The surface of YgiN that this nanobody covers is mostly helical, with greasy side chains lying among polar and charged ones. YgiN is a quinol monooxygenase from Pedobacter, and the sequence here may be just one domain of it. All structures and binding outcomes below are computed, not measured.

Target: MVTYLTIFQTNDENASRGLELIFSKLRKNTPSEPGCISYKIYTEVNNPLRSYILEIWMSQEQFEDHGEVAAANGYVKQALVFTTGPIETFQIIEK

Starting nanobody: DVQLQESGGGSVQAGGSLTLSCTASGLTSSDTLMGWYRQAPGKERELIATIWPDGATYYKDSVQGRFIITRDNTGDNTKSTVTLQMNRLKPEDTAVYYCNTDSPDSPKQTWGQGTRVTVSS

Backbone model:
């Protein structure tokens, strides 16, 4: 079981709105992918230009397979249009 | 199926203006995002402007203040026309310009065939 946190930063509210279209597709389609345990998208209460994806997969391979689906649909390239820098992804463990 | 028809490309001298138009038909969602991308020779396709159904806009910094995107949702929600008014054109604006649609109901974007814009010094 693997857990990943991805961080998105935008420069203004309309860029965040562009990113939200991509998030709506991910939210709709990702939970049915093999091995998806949890897939949740958040924004900061006091910073609406920052967003987070917290995702839990049964295996590293299934997380990587998800990455290939997202790339094939162009989601990563589309998200980079709206973000102000690199999209940061971290594997995390519950303490 | 979504169909896109682009028009308005051509040649102009630097400082001039052009208007691009794109009519989308066969839209299945009132939430469809429309926009313009461009691709200069040897470069990747880049976003220029995006417009939401409610008229909100997003512009790439390099065109903000010079380009104006507008949208007219004629009739029902199955057709939309998007216009890109390009003012104070520069030689670096020379590219093929592509209209696109992006719908929450589809994993992929839809693209027009492109219209060429050439800005000469």
């Amino acid at each position: 079981m693997v857990t990943y946190l991805t961080i998105f930063q935008t420069n203004d509210e309309n860029a965040s709105r562009g990113l939200e279209l991509i998030f709506s597709k991910l939210r709709k389609n990702t939970p049915s992918e093999p091995g998806c345990i949890s897939y949740k998208i958040y924004t900061e209460v006091n910073n609406p230009l920052r967003s987070y994806i917290l995702e839990i997969w049964m295996s590293q391979e299934q997380f990587e397979d998800h990455g290939e689906v997202a790339a094939a649909n162009g989601y990563v390239k589309q998200a980079l249009v709206f973000t102000t820098g690199p999209i940061e992804t971290f594997q995390i463990i519950e303490k | 199926d979504v169909q896109l028809q682009e028009s308005g490309g051509g040649s102009v001298q630097a400082g001039g203006s052009l208007t691009l138009s794109c009519t989308a038909s066969g839209l299945t969602s009132s939430d469809t995002l429309m926009g313009w991308y461009r691709q200069a020779p040897g470069k990747e396709r880049e976003l220029i402007a995006t417009i939401w159904p409610d008229g909100a806009t997003y512009y790439k910094d390099s065109v903000q203040g010079r380009f104006i995107i507008t949208r007219d949702n004629t009739g029902d929600n199955t057709k939309s026309t998007v216009t890109l008014q390009m003012n104070r054109l520069k030689p670096e604006d020379t590219a093929v310009y592509y209209c696109n649609t992006d719908s929450p109901d589809s994993p992929k974007q839809t693209w027009g065939q492109g219209t060429r814009v050439t800005v000469s010094s």

Numbering runs sequentially along each chain, not by an antibody scheme. Target residues are labelled as such, and all others are the binder's. Each variant is made from and compared with the incumbent, the best design so far.

Tyr58 in CDR2 lies against target Ala15 and Phe82. In CDR3, Asp102 touches target Leu21 and forms a salt bridge with target Lys25, which also hydrogen-bonds to the Ser103 backbone. Do Tyr58Leu, Asp102Gly and Ser103Phe together compromise binding?

Prediction: Yes, severely. No reliable pose emerges. Losing an aromatic ring and a charge pair could each matter, but their effects cannot be separated.

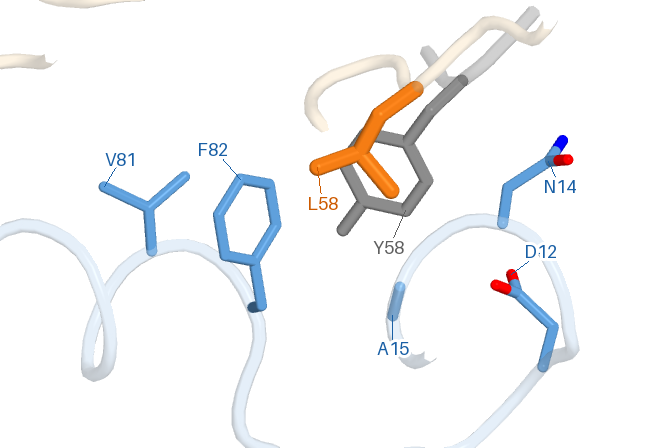
Tyr58Leu near target Ala15 and Phe82, with the old side chain gray, the new one orange and target residues blue. In every panel, a dashed line is a polar contact in that particular model; a bond that most other predictions lack is treated as absent in the text.

Pro107 in CDR3 only grazes target Lys25, Asn73 and Tyr75. What's the verdict on Pro107Gly?

Prediction: Very unfavourable. The binder cannot be placed with confidence. Such light contacts hardly explain this, so glycine may make the loop too flexible.

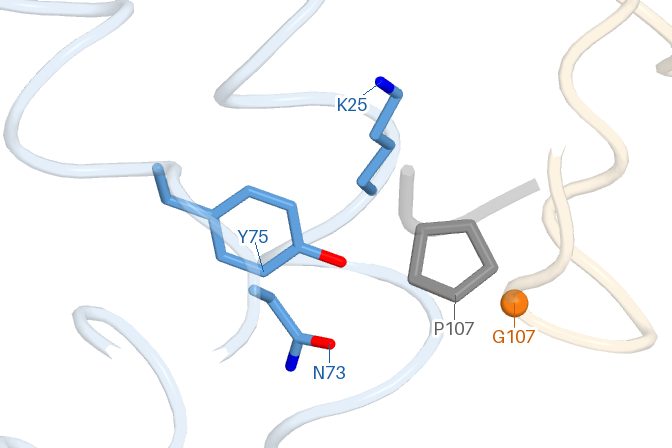
Pro107Gly with target Lys25, Asn73 and Tyr75.

Asp54 in CDR2 makes a salt bridge with target Arg17. Is it true that Asp54Ser would leave binding unaffected?

Prediction: No, binding would drop sharply. The pose becomes uncertain, probably because a short, neutral serine cannot replace the carboxylate facing the arginine.

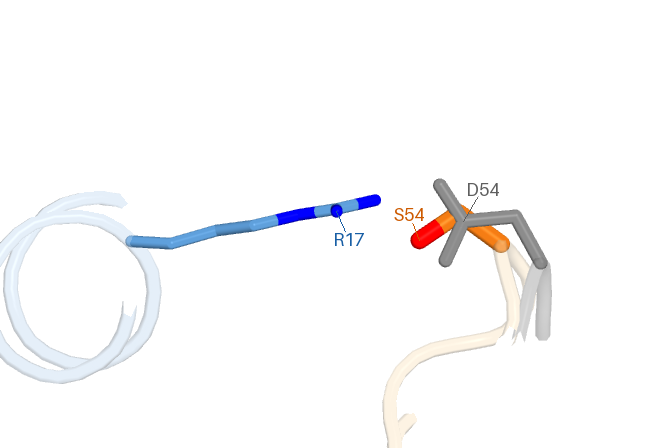
Asp54Ser and target Arg17, overlaid on the incumbent's pose.

Does Asp54Asn, which keeps the shape of that partner for target Arg17, compromise binding?

Prediction: Yes, greatly, again without a dependable pose. Asparagine is similar in size and can hydrogen-bond, so the missing negative charge is the likely cause.

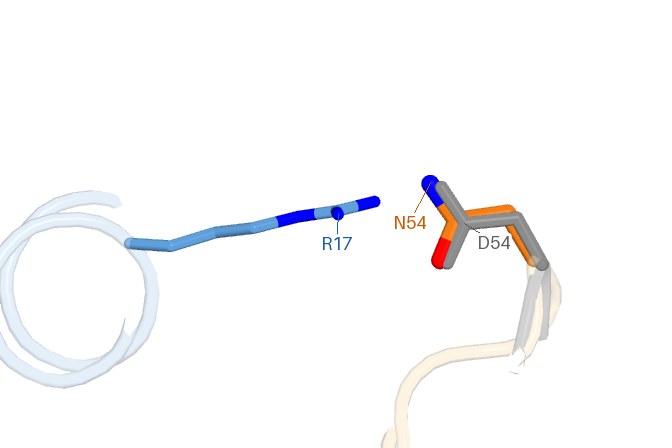
Asp54Asn and target Arg17, overlaid on the incumbent's pose.

Ala56 in CDR2 brushes target Asn14 and Arg17. In CDR3, Asp105 brushes target Lys28, and the Ser106 backbone hydrogen-bonds to target Lys25. What's the verdict on Ala56Gln, Asp105Asn and Ser106Asn?

Prediction: Unfavourable, with much weaker binding and no settled pose. Glutamine may crowd CDR2, or CDR3 may miss an acid near the target's lysines.

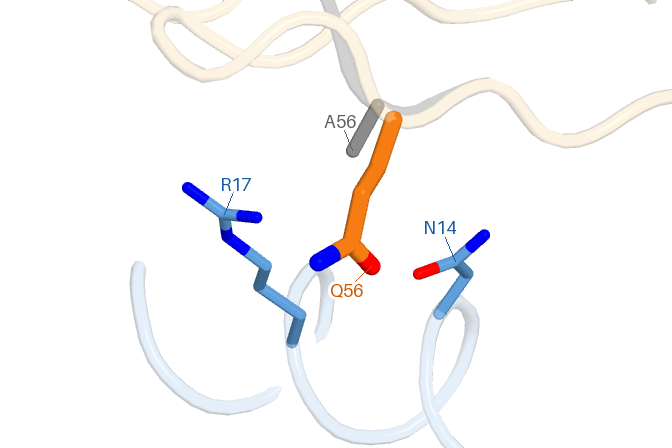
Ala56Gln near target Asn14 and Arg17, overlaid on the incumbent's pose.

Between Asp54, paired with target Arg17, and Tyr58, against target Ala15 and Phe82, the Thr57 backbone hydrogen-bonds to target Asn14. Would Asp54Pro, Thr57Ser and Tyr58Thr leave binding unaffected?

Prediction: No, binding would drop. No trustworthy pose is found. Removing the acid and the ring plausibly weakens CDR2's hold, though neither is tested alone here.

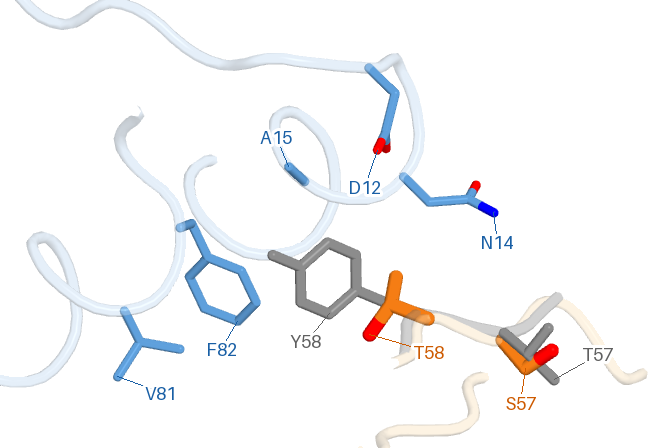
Tyr58Thr and Thr57Ser near target Asn14, Ala15 and Phe82, overlaid on the incumbent's pose.

Asp102, Ser106 and Pro107 all meet target Lys25, through a salt bridge, a backbone bond and a light touch respectively. Do Asp102Ser, Ser106Asp and Pro107Glu compromise binding?

Prediction: No, the variant about matches the incumbent, which stays. Ser102 and the Asp106 backbone hydrogen-bond to target Lys25, and the Glu107 backbone to target Tyr75. Trp52 trades contact with target Asn14 for target Leu21. The new acids may offset the lost one, and proline is evidently dispensable in this combination.

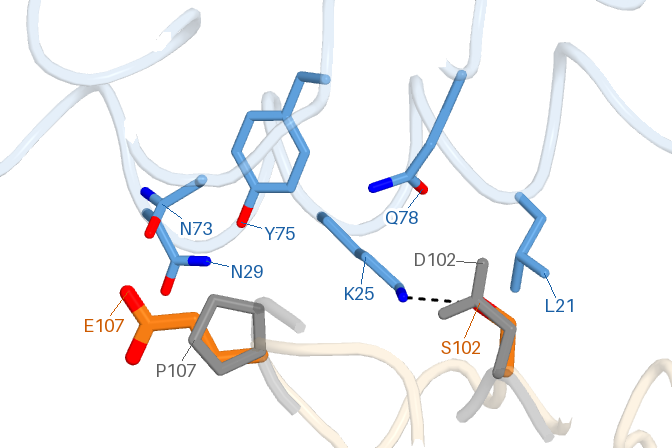
Pro107Glu and Asp102Ser with target Leu21, Lys25, Asn73 and Tyr75.

In CDR3, Asp105 skims target Lys28, the Ser106 backbone bonds to target Lys25, and Gln109 touches and hydrogen-bonds to target Gln78. What's the verdict on Asp105Lys, Ser106Gln and Gln109Arg?

Prediction: Strongly unfavourable, with the pose unresolved. The loop becomes more positive, and the target's lysines may repel it.

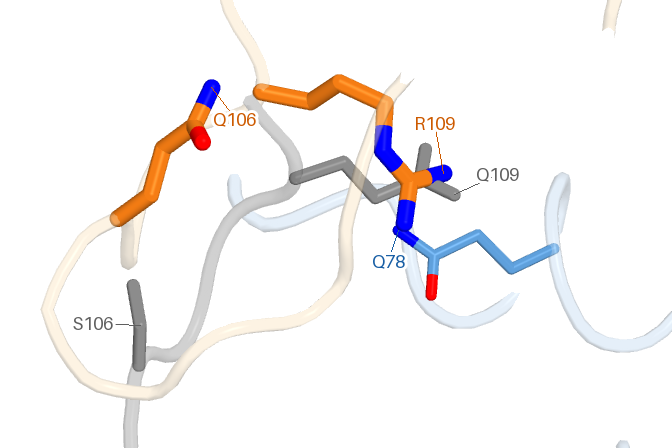
Gln109Arg and Ser106Gln with target Gln78, overlaid on the incumbent's pose.

Thr50 in CDR2 has no steady contact with the target. Is it true that Thr50Ile would leave binding unaffected?

Prediction: No, binding would rise. Ile50 reaches target Phe82, although Trp52 loses touch with target Asn14. Isoleucine keeps threonine's branching while replacing its hydroxyl with a larger hydrocarbon group, which probably suits the aromatic ring. This variant becomes the incumbent.

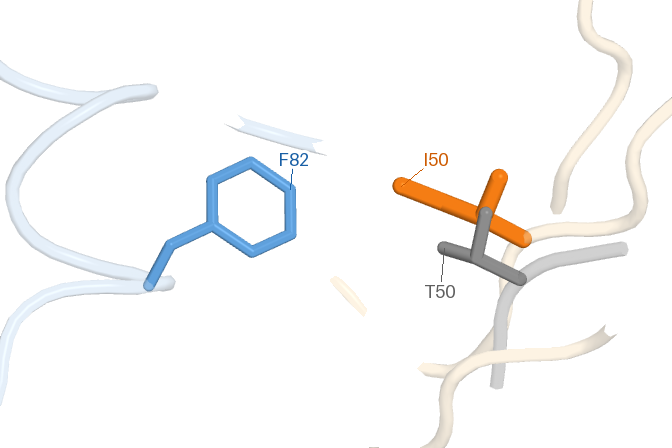
Thr50Ile with target Phe82.

In this incumbent, Ser103 grazes target Leu21 and Lys25, Pro104 rests on target Leu21, and the Pro107 backbone hydrogen-bonds to target Tyr75. Do Ser103Glu, Pro104Gln and Pro107Ser compromise binding?

Prediction: Yes, badly. No convincing pose remains. Replacing the prolines may loosen CDR3, and adding an acid does not rescue it.

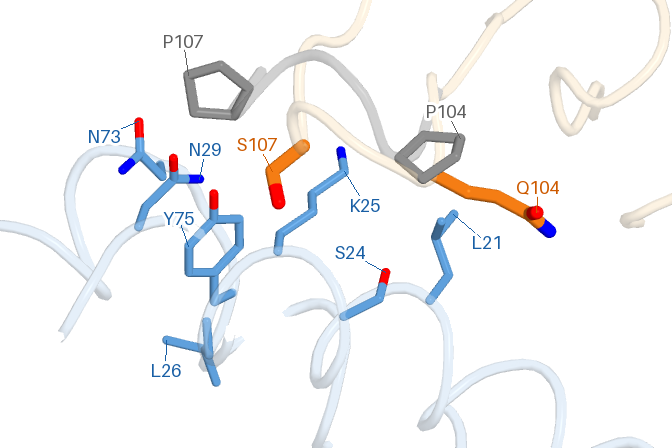
Pro107Ser and Pro104Gln near target Leu21, Lys25 and Tyr75, overlaid on the incumbent's pose.

Asp102 still touches target Leu21 and pairs with target Lys25. What's the verdict on Asp102Asn alone?

Prediction: Very unfavourable, and the binder has no clear placement. The shape is nearly unchanged, so the likely cause is removing the charge with no new acid nearby.

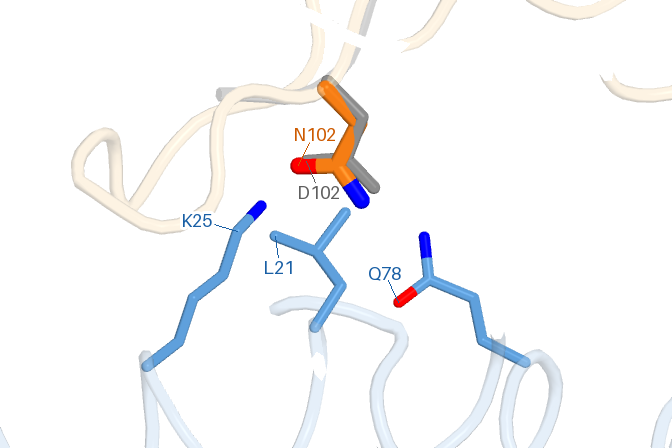
Asp102Asn with target Leu21, Lys25 and Gln78, overlaid on the incumbent's pose.

Asp31 in CDR1 and Tyr59 in CDR2 make no lasting target contact, while the Ser106 backbone bonds to target Lys25. Would Asp31Glu, Tyr59Asn and Ser106Glu leave binding unaffected?

Prediction: No, binding would rise greatly. Glu31 and Asn59 stay off the target, and Glu106 keeps the backbone bond. Elsewhere, framework Tyr37 gains a hydrogen bond to target Gln78, Trp52 regains target Asn14 and Tyr58 reaches target Asp12, while framework Glu44 loses its salt bridge with target Lys77.

The mutated residues' own contacts do not explain the gain. Extra negative charge or a small shift in seating may help, but no mutation can be credited individually. The new incumbent carries all three, along with Ile50.

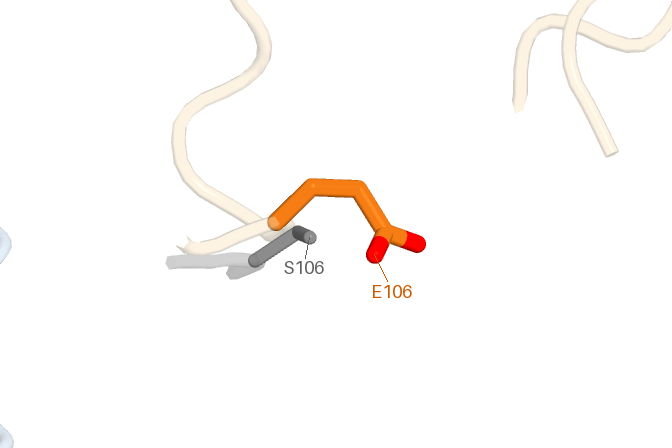
Ser106Glu, with no target residue close enough to be drawn.

Leu33 in CDR1 contacts target Leu21, Ile50 contacts target Phe82, and the Thr57 backbone bonds to target Asn14. Do Leu33Val, Ile50Leu and Thr57Met compromise binding?

Prediction: Yes, they weaken it. Each replacement keeps its partner, Glu44 regains target Lys77 and Asp102 bonds to target Gln78. However, the recently gained contacts of Tyr37, Trp52 and Tyr58 disappear, suggesting that altered side-chain shapes shift the binder's seating.

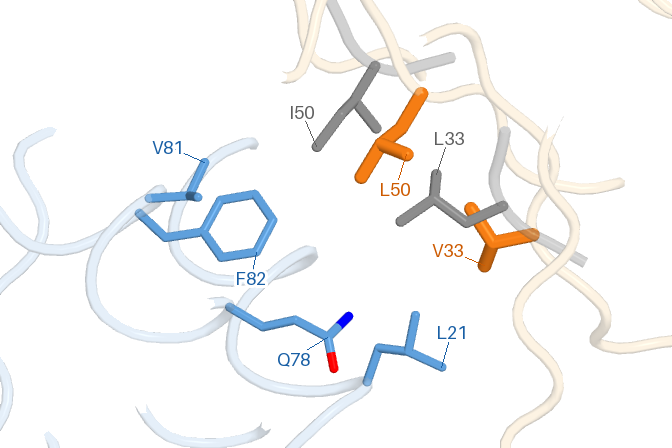
Ile50Leu and Leu33Val with target Leu21, Gln78, Val81 and Phe82.

Lys108 in CDR3 lies against target Asn73. What's the verdict on Lys108Pro?

Prediction: Unfavourable, with far weaker binding. Pro108 makes no steady contact. Glu106 also loses target Lys25, Tyr37 loses target Gln78 and Tyr58 loses target Asp12. Proline probably lacks the reach and distorts the loop.

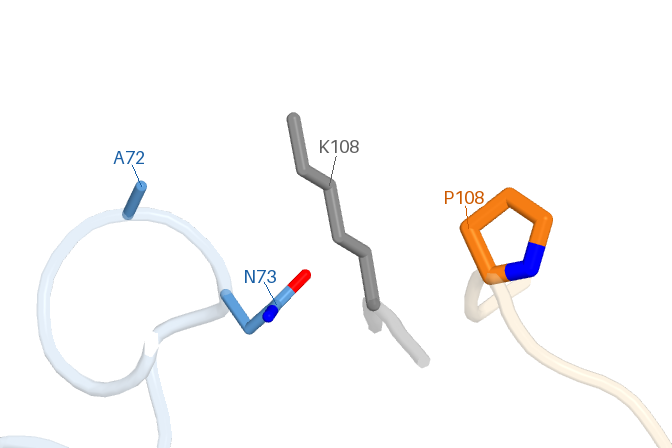
Lys108Pro with target Ala72 and Asn73.

The Ser103 backbone hydrogen-bonds to target Lys25 in the current incumbent. Is it true that Ser103Tyr would leave binding unaffected?

Prediction: No, binding would fall steeply. Tyr103 loses that bond and only skims target Leu21 and Lys25. Glu44 picks up target Lys77 and framework Leu47 picks up target Phe82, but Tyr37, Trp52 and Tyr58 give up their recent gains. A bulky ring may disturb the turn that presents this backbone.

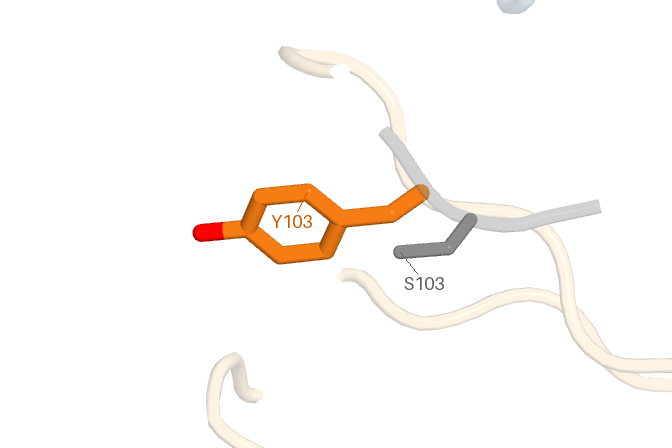
Ser103Tyr, with no target residue near enough to show.

Ile50 meets target Phe82, the Glu106 backbone bonds to target Lys25, and Lys108 meets target Asn73. Do Ile50Pro, Glu106Tyr and Lys108Tyr compromise binding?

Prediction: Yes, heavily. Tyr106 keeps the backbone bond, but Pro50 scarcely reaches target Phe82, Tyr108 finds no steady partner and Tyr37 loses target Gln78. Poorer packing and the missing acid could both contribute.

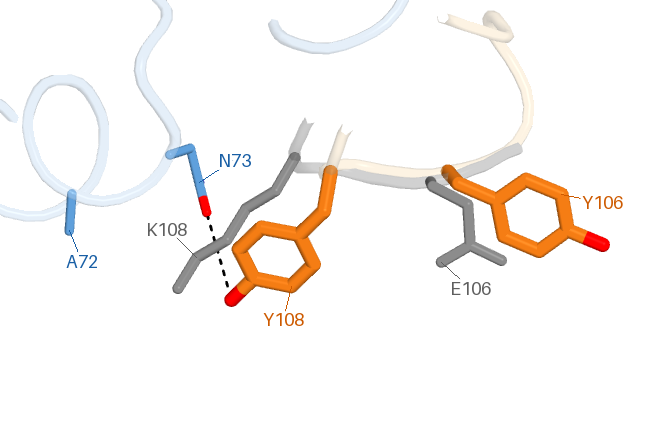
Lys108Tyr and Glu106Tyr with target Ala72 and Asn73.

Asp102 retains its contact with target Leu21 and its salt bridge with target Lys25. What's the verdict on Asp102Gln?

Prediction: Strongly unfavourable. Gln102 keeps these partners, but the salt bridge becomes a neutral hydrogen bond. Tyr37, Trp52 and Tyr58 again lose their recent gains, while Glu44, Leu47 and Tyr58 pick up target Lys77, Phe82 and Val81 respectively. An amide seems a poor substitute for this acid, even with Glu106 present.

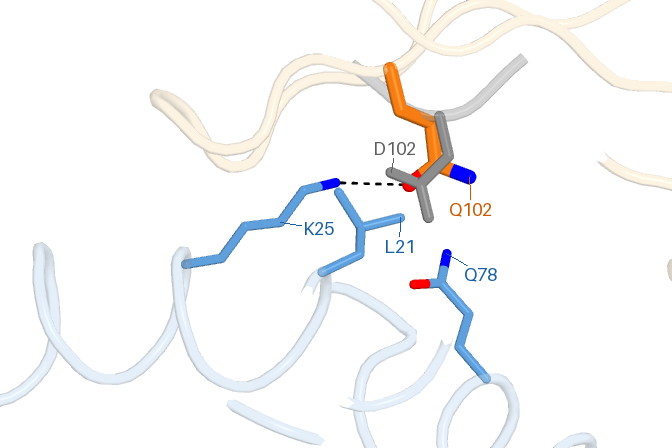
Asp102Gln with target Leu21, Lys25 and Gln78.

Tyr58 now spreads across target Asp12, Asn14, Ala15 and Phe82. Would Tyr58Lys leave binding unaffected?

Prediction: No, binding would drop. Lys58 forms a salt bridge with target Asp12 and still touches target Ala15 and Phe82, but it loses target Asn14, and Trp52 loses target Gly18. The charge pair apparently cannot repay the loss of a broad, rigid ring.

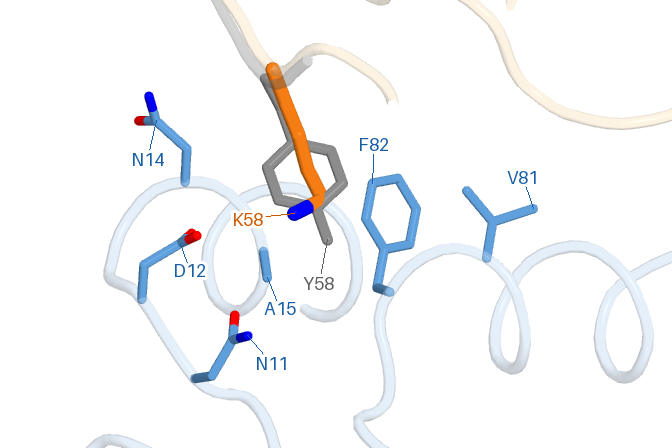
Tyr58Lys with target Asp12, Asn14, Ala15 and Phe82.

Asp54 pairs with target Arg17, and the backbones of Ser103 and Pro107 bond to target Lys25 and Tyr75 respectively. Do Asp54Pro, Ser103Ile and Pro107Gln compromise binding?

Prediction: Yes, severely, leaving no credible pose. This fits the earlier costs of neutralising position 54 and enlarging position 103, though the blame cannot be divided.

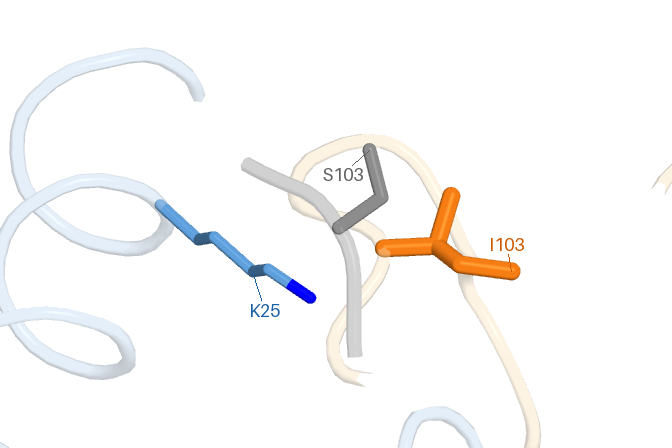
Ser103Ile and target Lys25, overlaid on the incumbent's pose.

The best design carries Asp31Glu, Thr50Ile, Tyr59Asn and Ser106Glu. It is predicted to bind far better than the start, with moderate confidence in its modelled interface.

Final nanobody: DVQLQESGGGSVQAGGSLTLSCTASGLTSSETLMGWYRQAPGKERELIAIIWPDGATYNKDSVQGRFIITRDNTGDNTKSTVTLQMNRLKPEDTAVYYCNTDSPDEPKQTWGQGTRVTVSS

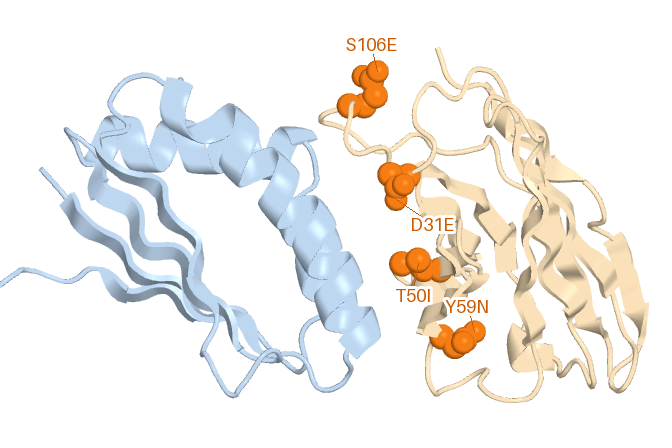
The final complex, with the target pale blue, the binder pale orange and side chains that differ from the start as orange spheres.

The predictions favor acids opposite this target's basic residues: Asp54 for target Arg17 and Asp102 for target Lys25. Amides fall short at both positions, and losing Asp102 is tolerated only as serine with new acids at 106 and 107. Glu106 belongs to the largest gain, though its own share is unknown.

They also favor well-fitted hydrophobic side chains, with Ile50 and the Tyr58 ring against target Phe82. Leu33 and Pro104 cover target Leu21, and Trp52 lies across target Asn14, Arg17 and Gly18, though these are not tested singly. Tyr37 and Gln109 supply hydrogen bonds to target Gln78.

In CDR3, the predictions favor a small serine at 103, proline over glycine at 107 and lysine over proline at 108, preserving backbone bonds to target Lys25 and Tyr75. They argue against making this loop more positive or more flexible, and against trading the ring at 58 for a salt bridge.